The target was the pilus assembly protein of Salmonella enterica.

Target sequence: MNVSFAAPENLTISFDQVPGLMAGQKPAGMNIAKLTVDSASIKEYGARGVANTTLDAAGSAWKITGKNSGTILTVGFSNNNMSRGHGAQMWNGRSWFTFDTNAPLDIVTIGAQNIPPDTYPITVDVVGYQP

Starting minibinder sequence: NTVTFTVYVKYDKNGNPIPSSVDLEVVFDPPTPSDYKELKKEYKKYKKKLKRARRRGGSEAEIRELEEMLASLQRLMAMIEERERRRQ

Folding the sequences together gives this model.
């Protein structure tokens, strides 16, 4: 009987805000944050926003809430990332859009919005996948 | 703000990959006194745009968006004015 043991696969995830964001009226598609999922061996990953309200089944656009003001904003993955990605996959009963590792995934405003000064927590779920 | 994680890819008993959550707090700052002149300039610009849109019979959506921009600019300028008063 032969038993083989594969080394664990890992992902290095970086999540950065765009520096110098000032409150005010903001256009649609403005970058506010960037996610980078790097791996030597994993070529694709799934991502979705984590929120009480998502705008689509795959969580590519979702609502976030300001900690102090309660202001609700709509954010999501950029049109460029969505068009260059690999489409949707179903995992764990949820739909996920998938993207290439080692390239940035931009989080942007979905629609023009007034953004008061505040801190806006953003949570993204990431899942690594061997096709 | 920047957050960095290293995670291992894991699968549940059914072979489905297990997600990992990552969190970031994105901060939008209030304006500073050095922004006041530009905010006032933008306010005048959008006030003119609103006036023209109303004369032209612009859509309700267009008018509302311009009104929201003006209100946002007024609020930002008021924040600067209030902070300057409190420093006295």
């Amino acid at each position: 009987m032969n038993v083989s043991f594969a080394a664990p696969e890992n992902l290095t995830i970086s999540f950065d805000q765009v520096p110098g964001l000032m409150a005010g009226q903001k256009p649609a598609g403005m970058n506010i944050a960037k996610l980078t999922v790097d791996s030597a061996s994993i070529k694709e990953y799934g991502a979705r926003g984590v929120a009480n309200t998502t705008l689509d089944a795959a969580g590519s656009a979702w609502k976030i809430t300001g900690k102090n003001s309660g202001t609700i904003l709509t954010v999501g993955f950029s049109n460029n990332n969505m068009s260059r990605g690999h489409g949707a996959q179903m995992w764990n009963g949820r739909s996920w859009f998938t993207f290439d590792t080692n390239a940035p995934l931009d989080i942007v405003t979905i629609g023009a919005q007034n953004i008061p000064p505040d801190t806006y927590p953003i949570t993204v779920d990431v899942v690594g996948y061997q096709p | 703000n920047t957050v960095t994680f290293t995670v291992y890819v894991k699968y549940d008993k059914n072979g489905n990959p297990i997600p990992s959550s990552v969190d970031l707090e994105v901060v939008f700052d209030p304006p500073t006194p050095s922004d006041y002149k530009e905010l006032k300039k933008e306010y005048k610009k959008y006030k003119k745009k609103l006036k023209r849109a109303r004369r032209r019979g612009g859509s309700e959506a267009e008018i509302r968006e311009l009104e929201e921009m003006l209100a946002s600019l007024q609020r930002l300028m008021a924040m600067i004015e209030e902070r300057e008063r409190r420093r006295q």

All structures and binding outcomes below were predicted by computer, and none was measured.

The first variant combined P19→S, E25→F, D29→L and M69→L in the binder, and predicted affinity was essentially unchanged. On the binder's second strand, F25 gave up a salt bridge to target K67 but kept contact with target T119 and reached P121, so nonpolar contact may have offset the lost charge pair. Loop residue S19 still touched target W96 but no longer D125, while L29 and L69 preserved the earlier contacts. The starting design remained the template, the best design so far and the basis for further substitutions.

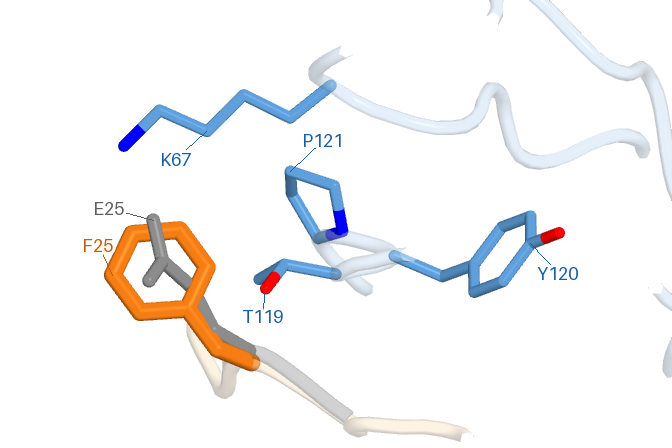
E25→F near target K67, T119 and P121, with the old side chain in gray, the new one in orange and target residues in blue. These views use one predicted model apiece and draw its polar contacts as dashes; some don't hold up in repeat predictions, and the text doesn't count them.

D23→T, on the second strand, ranked about level with the template and was not kept. Threonine retained the hydrogen bond to target T123, suggesting that this contact did not need a negative charge.

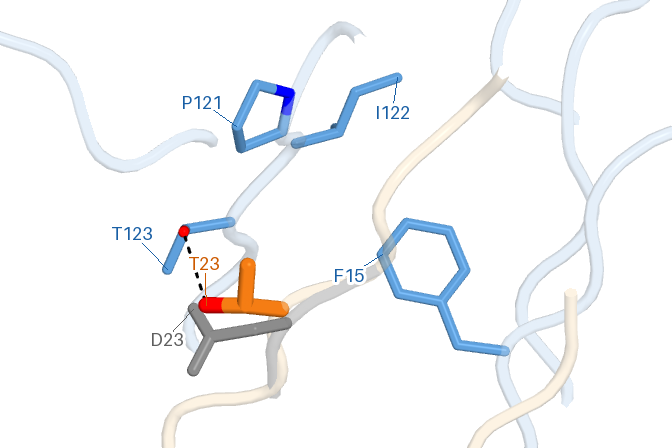
D23→T beside target P121, I122 and T123.

Predicted binding was weaker with the loop substitutions D12→S, N16→D, P19→V and P31→N. D16 and V19 kept the contacts of their predecessors, S12 lost a marginal one with target N92, and N31 gained contact with target M22 and a hydrogen bond to the A23 backbone. Elsewhere, binder V9, M69 and S72 lost interactions. Replacing prolines may have loosened the loops, but no single cause was isolated.

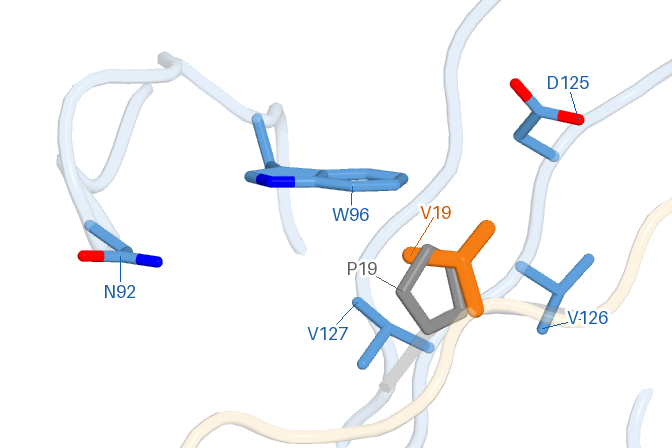
P19→V with target W96, D125 and V127.

M69→I, in the second helix, made no appreciable difference to predicted affinity and was set aside. Methionine had rested against target Q25 and isoleucine made no lasting contact, so this interaction appeared dispensable.

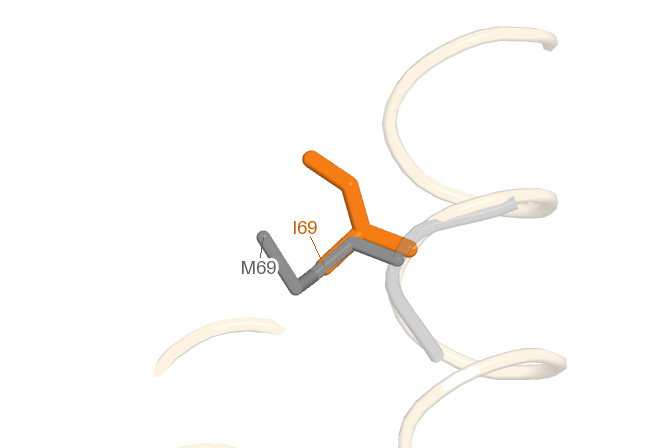
M69→I, with the old binder overlaid on the new pose and no target residue near enough to draw.

The strand substitutions V3→M, D23→L, L24→Y and V26→F were together computed to be neutral, and the template stood. M3, Y24 and F26 maintained backbone pairing with target F15, I122 and Y120, respectively. The larger F26 also reached target I32, whereas Y24 lost contact with target D16 and L23 could not hydrogen-bond to target T123. Gains and losses may have canceled.

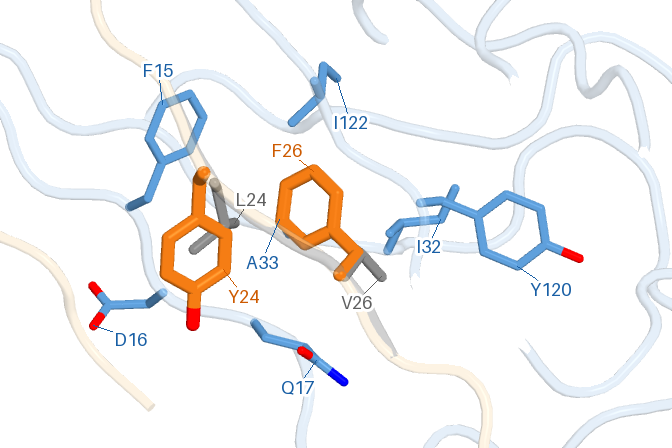
V26→F and L24→Y among target F15, Q17, I32, Y120 and I122.

With D29→P, in the loop after the second strand, predicted binding stayed about the same, and the substitution was not adopted. The backbone hydrogen bonds to target L21 and A23 gave way to glancing contacts, partly as expected of a residue with no amide hydrogen. Proline's rigidity, or a new contact between binder L76 and target P117, may have compensated.

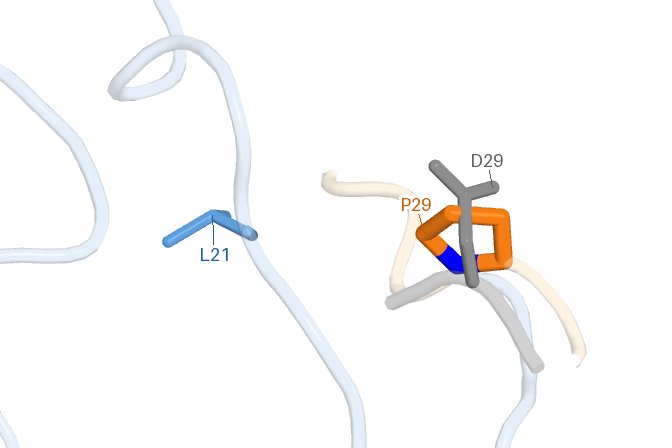
D29→P next to target L21.

Predicted affinity increased with F5→L, Y8→E, P30→T and E38→R, and this variant became the template. On the first strand, L5 kept its backbone pairing with target I13 and added side-chain contact with it, while binder T4 and T6 gained hydrogen bonds to target S14 and T12. Leucine may have let this strand settle more closely than phenylalanine did. E8 retained contact with target P8 but not N10, T30 stayed against target P117, and R38 in the first helix came just within reach of target M22. The gain could not be assigned to any one substitution.

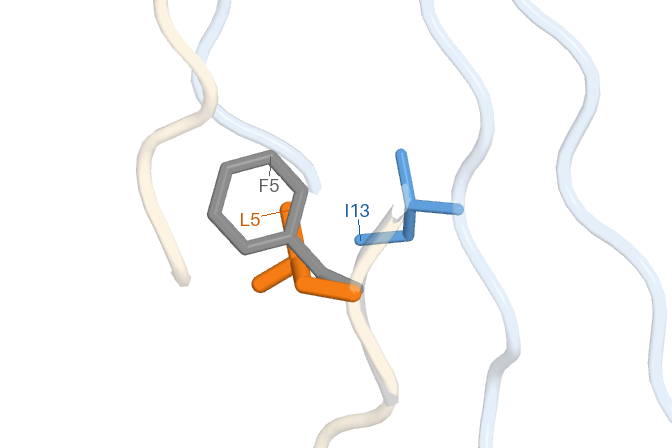
F5→L beside target I13.

The combination of E25→W, V26→M, F28→H and D35→E was computed to be strongly unfavorable. At the end of the second strand, F28 had occupied a largely hydrophobic site formed by target L21, M22, A23, M30, I32, I115 and Y120. The smaller, more polar histidine lost A23, M30 and I32, a plausible source of the decline. However, W25 also gave up the salt bridge to target K67, M26 exchanged target Q17 for I32, and E35 moved against target M22.

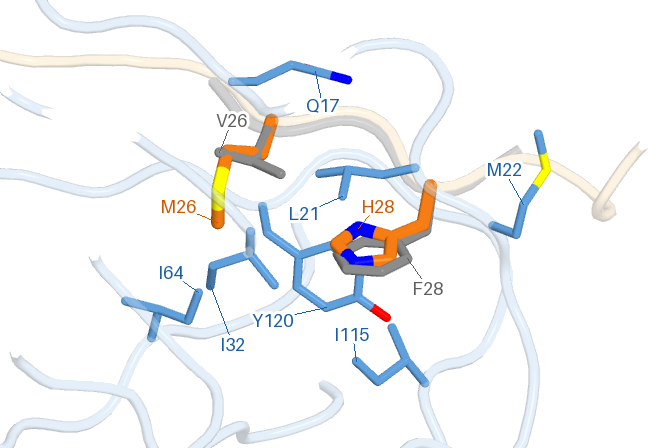
F28→H and V26→M with target L21, M22, I32, I115 and Y120.

A variant carrying I18→P, V26→L, S72→D and R75→E ranked worse than the template. In the second helix, D72 lost serine's hydrogen bond to the backbone of target Q25, and E75 lost arginine's bond to target N114. These losses may have outweighed the contact L26 added with target I32. P18 remained peripheral, although nearby binder Y11 and D12 lost hydrogen bonds to target Q130 and N92.

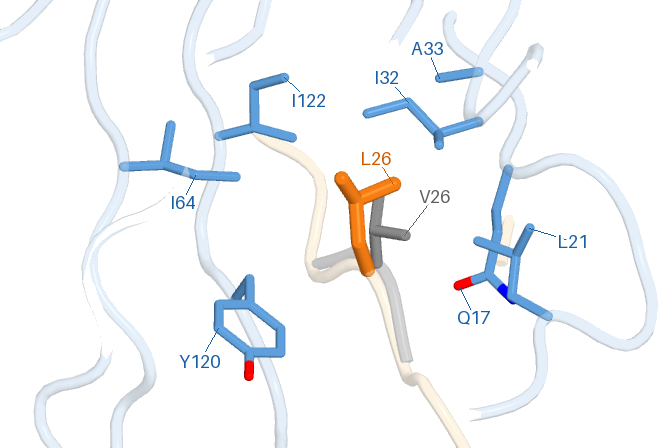
V26→L among target Q17, I32, Y120 and I122.

Together, V3→A, P17→T, S20→Y and D23→H were expected to hurt binding. A3, Y20 and H23 preserved the contacts at their strand positions. The clearest change was in the loop between the strands, where P17 had lain against target W91, V127 and Y129. Threonine left these for target G128, hydrogen-bonding to its backbone. Proline's ring suits aromatic neighbors, and its removal was a likely contributor.

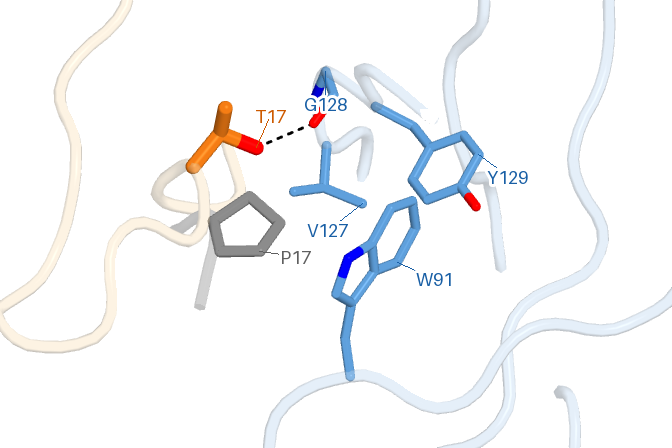
P17→T near target W91, V127, G128 and Y129.

D23→A had little effect on predicted affinity and was not retained. Alanine still touched target T123 without hydrogen-bonding to it, indicating that the bond itself contributed little.

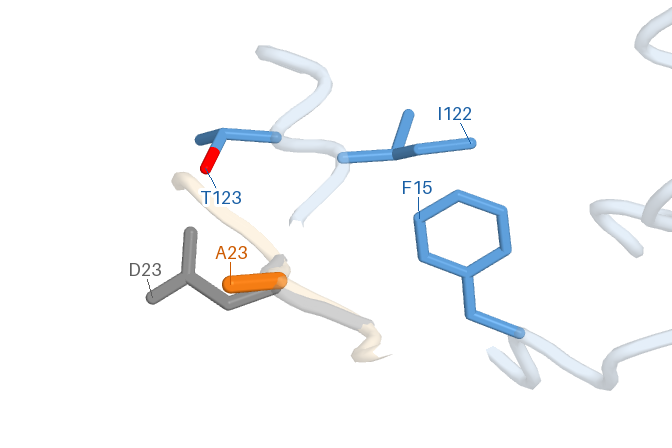
D23→A beside target I122 and T123.

Predicted binding was likewise unchanged by V27→M, leaving the template in place. This second-strand position kept its backbone hydrogen bond to target Q17 and its contact with T119, and the longer side chain found no additional partner.

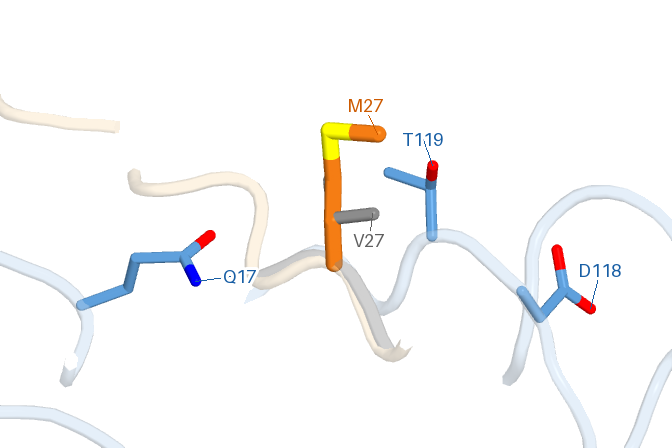
V27→M with target Q17, D118 and T119.

M69→D ranked about the same as the template and was not carried forward. Both side chains only grazed target Q25, consistent with a peripheral position that tolerated even a charge.

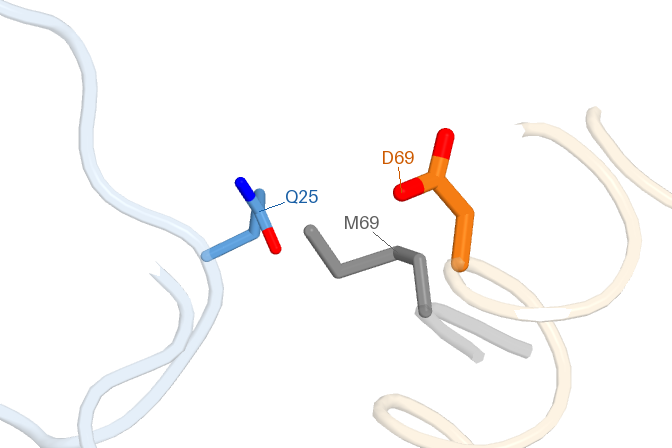
M69→D near target Q25, with the old binder overlaid on the new pose.

Predicted affinity decreased with P17→M alone. Methionine abandoned target W91, V127 and Y129 for I42 and G128, and binder Y11 and D12 lost their hydrogen bonds to target Q130 and N92. Together with the threonine variant, this suggested that hydrophobicity was not enough: proline probably both fitted the aromatic patch and held the loop in shape.

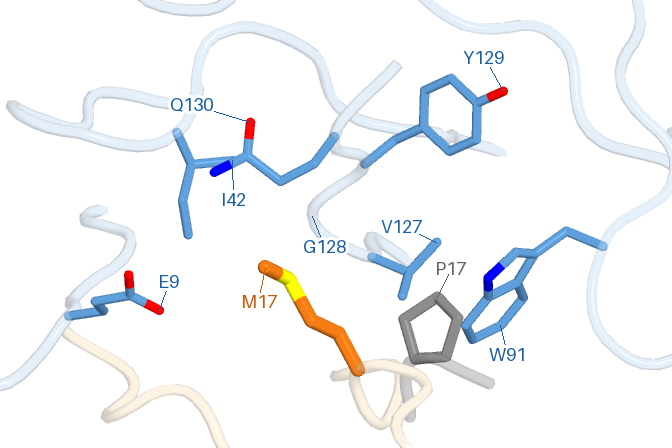
P17→M among target I42, W91, V127, G128 and Y129.

D29→P, tried again on the current template, was computed to be favorable and was carried forward. P29 lost the backbone hydrogen bond to target L21 but kept the one to A23. Binder R38 now lay against target G20 and M22 and hydrogen-bonded to the G20 backbone, while binder V27 and L76 lost some contacts. The earlier, neutral proline variant had glutamate at position 38, so the benefit may have depended on a stiffer loop allowing arginine to engage.

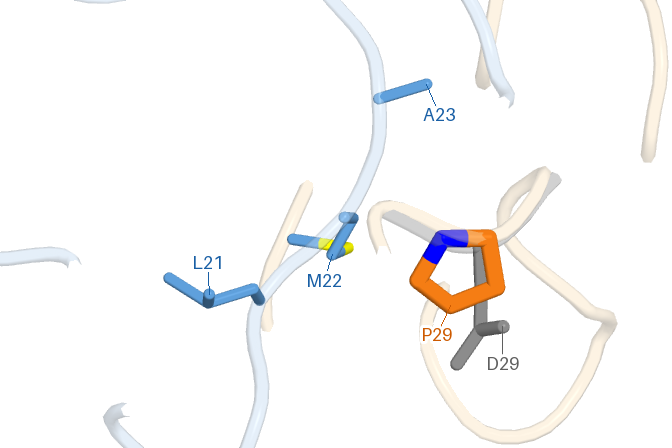
D29→P beside target L21, M22 and A23.

Predicted binding was far weaker with I18→V, S20→A, V22→W and D35→E. On the second strand, V22 had fitted against target I13, F15 and V124. Tryptophan kept the backbone pairing, but its side chain lost F15 and V124 and reached V126. Binder N1, T4 and L5 also lost interactions, suggesting that the bulky ring displaced the first strand. V18 and A20 changed little, while E35 lost contact with target M22. D35→E had also appeared in the earlier steep decline, so its involvement could not be excluded.

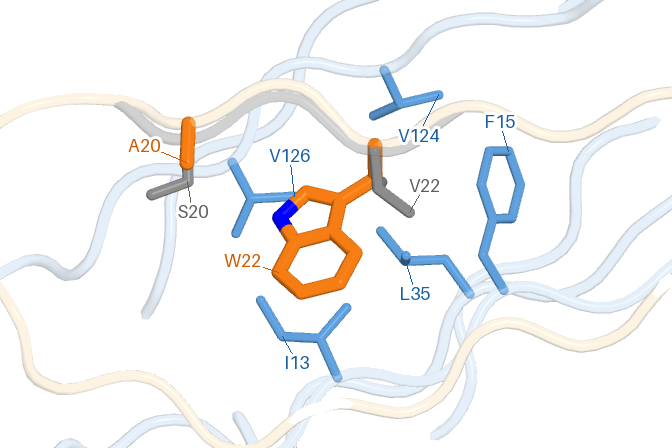
V22→W and S20→A with target I13, F15, V124 and V126.

V22→A left predicted affinity about where it was, and valine was kept. Alanine retained contact with target F15 and backbone pairing with V124, but its side chain no longer reached I13 or V124. The site thus seemed to accept a smaller residue more readily than a much larger one.

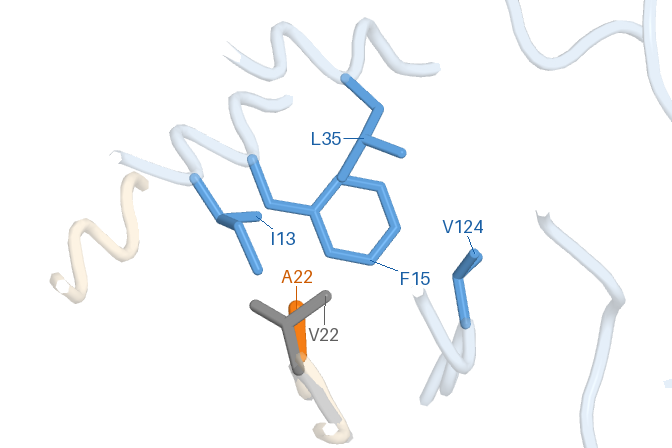
V22→A near target I13, F15 and V124.

The set L24→M, P31→G, R38→K and E68→R was expected to hurt. M24 reproduced leucine's contacts, and R68 lost only a faint one with target Q25. The main losses lay around target G20–A23: K38 made none of arginine's contacts, G31 and binder D35 no longer touched M22, and binder P29 lost its hydrogen bond to A23. A flexible glycine and the absence of arginine's guanidinium group may have jointly loosened this region.

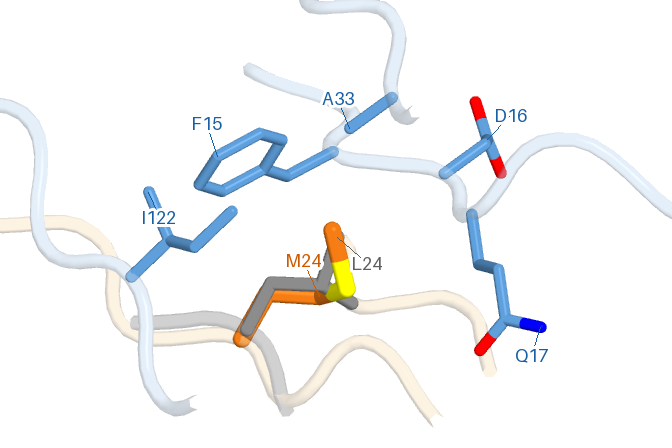
L24→M with target F15, D16, Q17 and I122.

S21→T, on the second strand, was computed to be neutral and was not adopted. Threonine's hydroxyl preserved the hydrogen bond to target D125, and its extra methyl group added no contact.

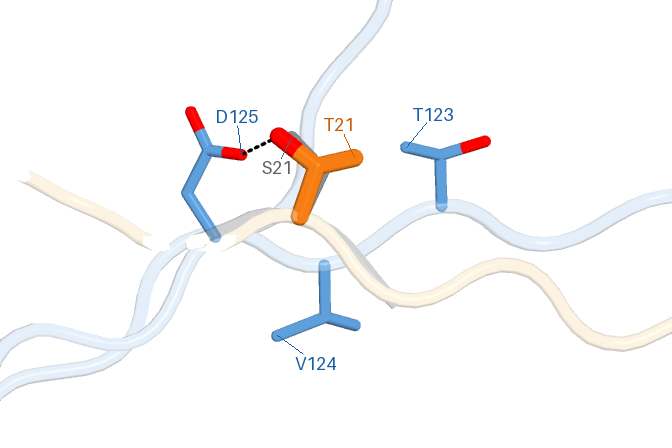
S21→T beside target T123, V124 and D125.

The best design overall carried F5→L, Y8→E, D29→P, P30→T and E38→R. It ranked far better than the starting design, and its interface was predicted with confidence.

Final sequence: NTVTLTVEVKYDKNGNPIPSSVDLEVVFPTPTPSDYKRLKKEYKKYKKKLKRARRRGGSEAEIRELEEMLASLQRLMAMIEERERRRQ

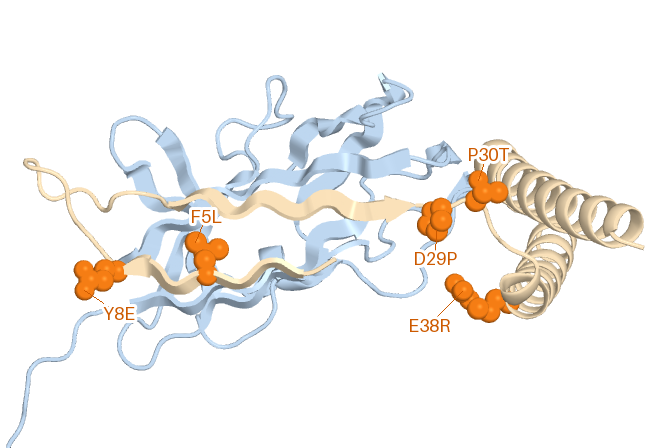
The final complex, with the target in pale blue, the binder in pale orange and side chains that differ from the start as orange spheres.

Overall, the predictions favored a binder whose first strand paired with target E9–Q17 and whose second paired with target D118–V126. This backbone pairing survived most substitutions, so side chains appeared to decide the differences. The best-supported preference was for proline at binder position 17, against target W91, V127 and Y129. Evidence from combined substitutions also favored phenylalanine at 28 in the hydrophobic site around target M30, I32 and Y120, and leucine at 5 against target I13. Position 22 suited a small nonpolar residue. Near target G20–A23, proline at binder 29 was favored in the presence of arginine at 38, with proline retained at 31.

Binder positions 23 and 69 were tolerant, and conservative changes at 21 and 27 offered no predicted gain. The predictions argued against replacing P17 and, less certainly because the substitutions came in groups, against tryptophan at 22, histidine at 28, glycine at 31, glutamate at 35, lysine at 38 and acidic residues at 72 and 75.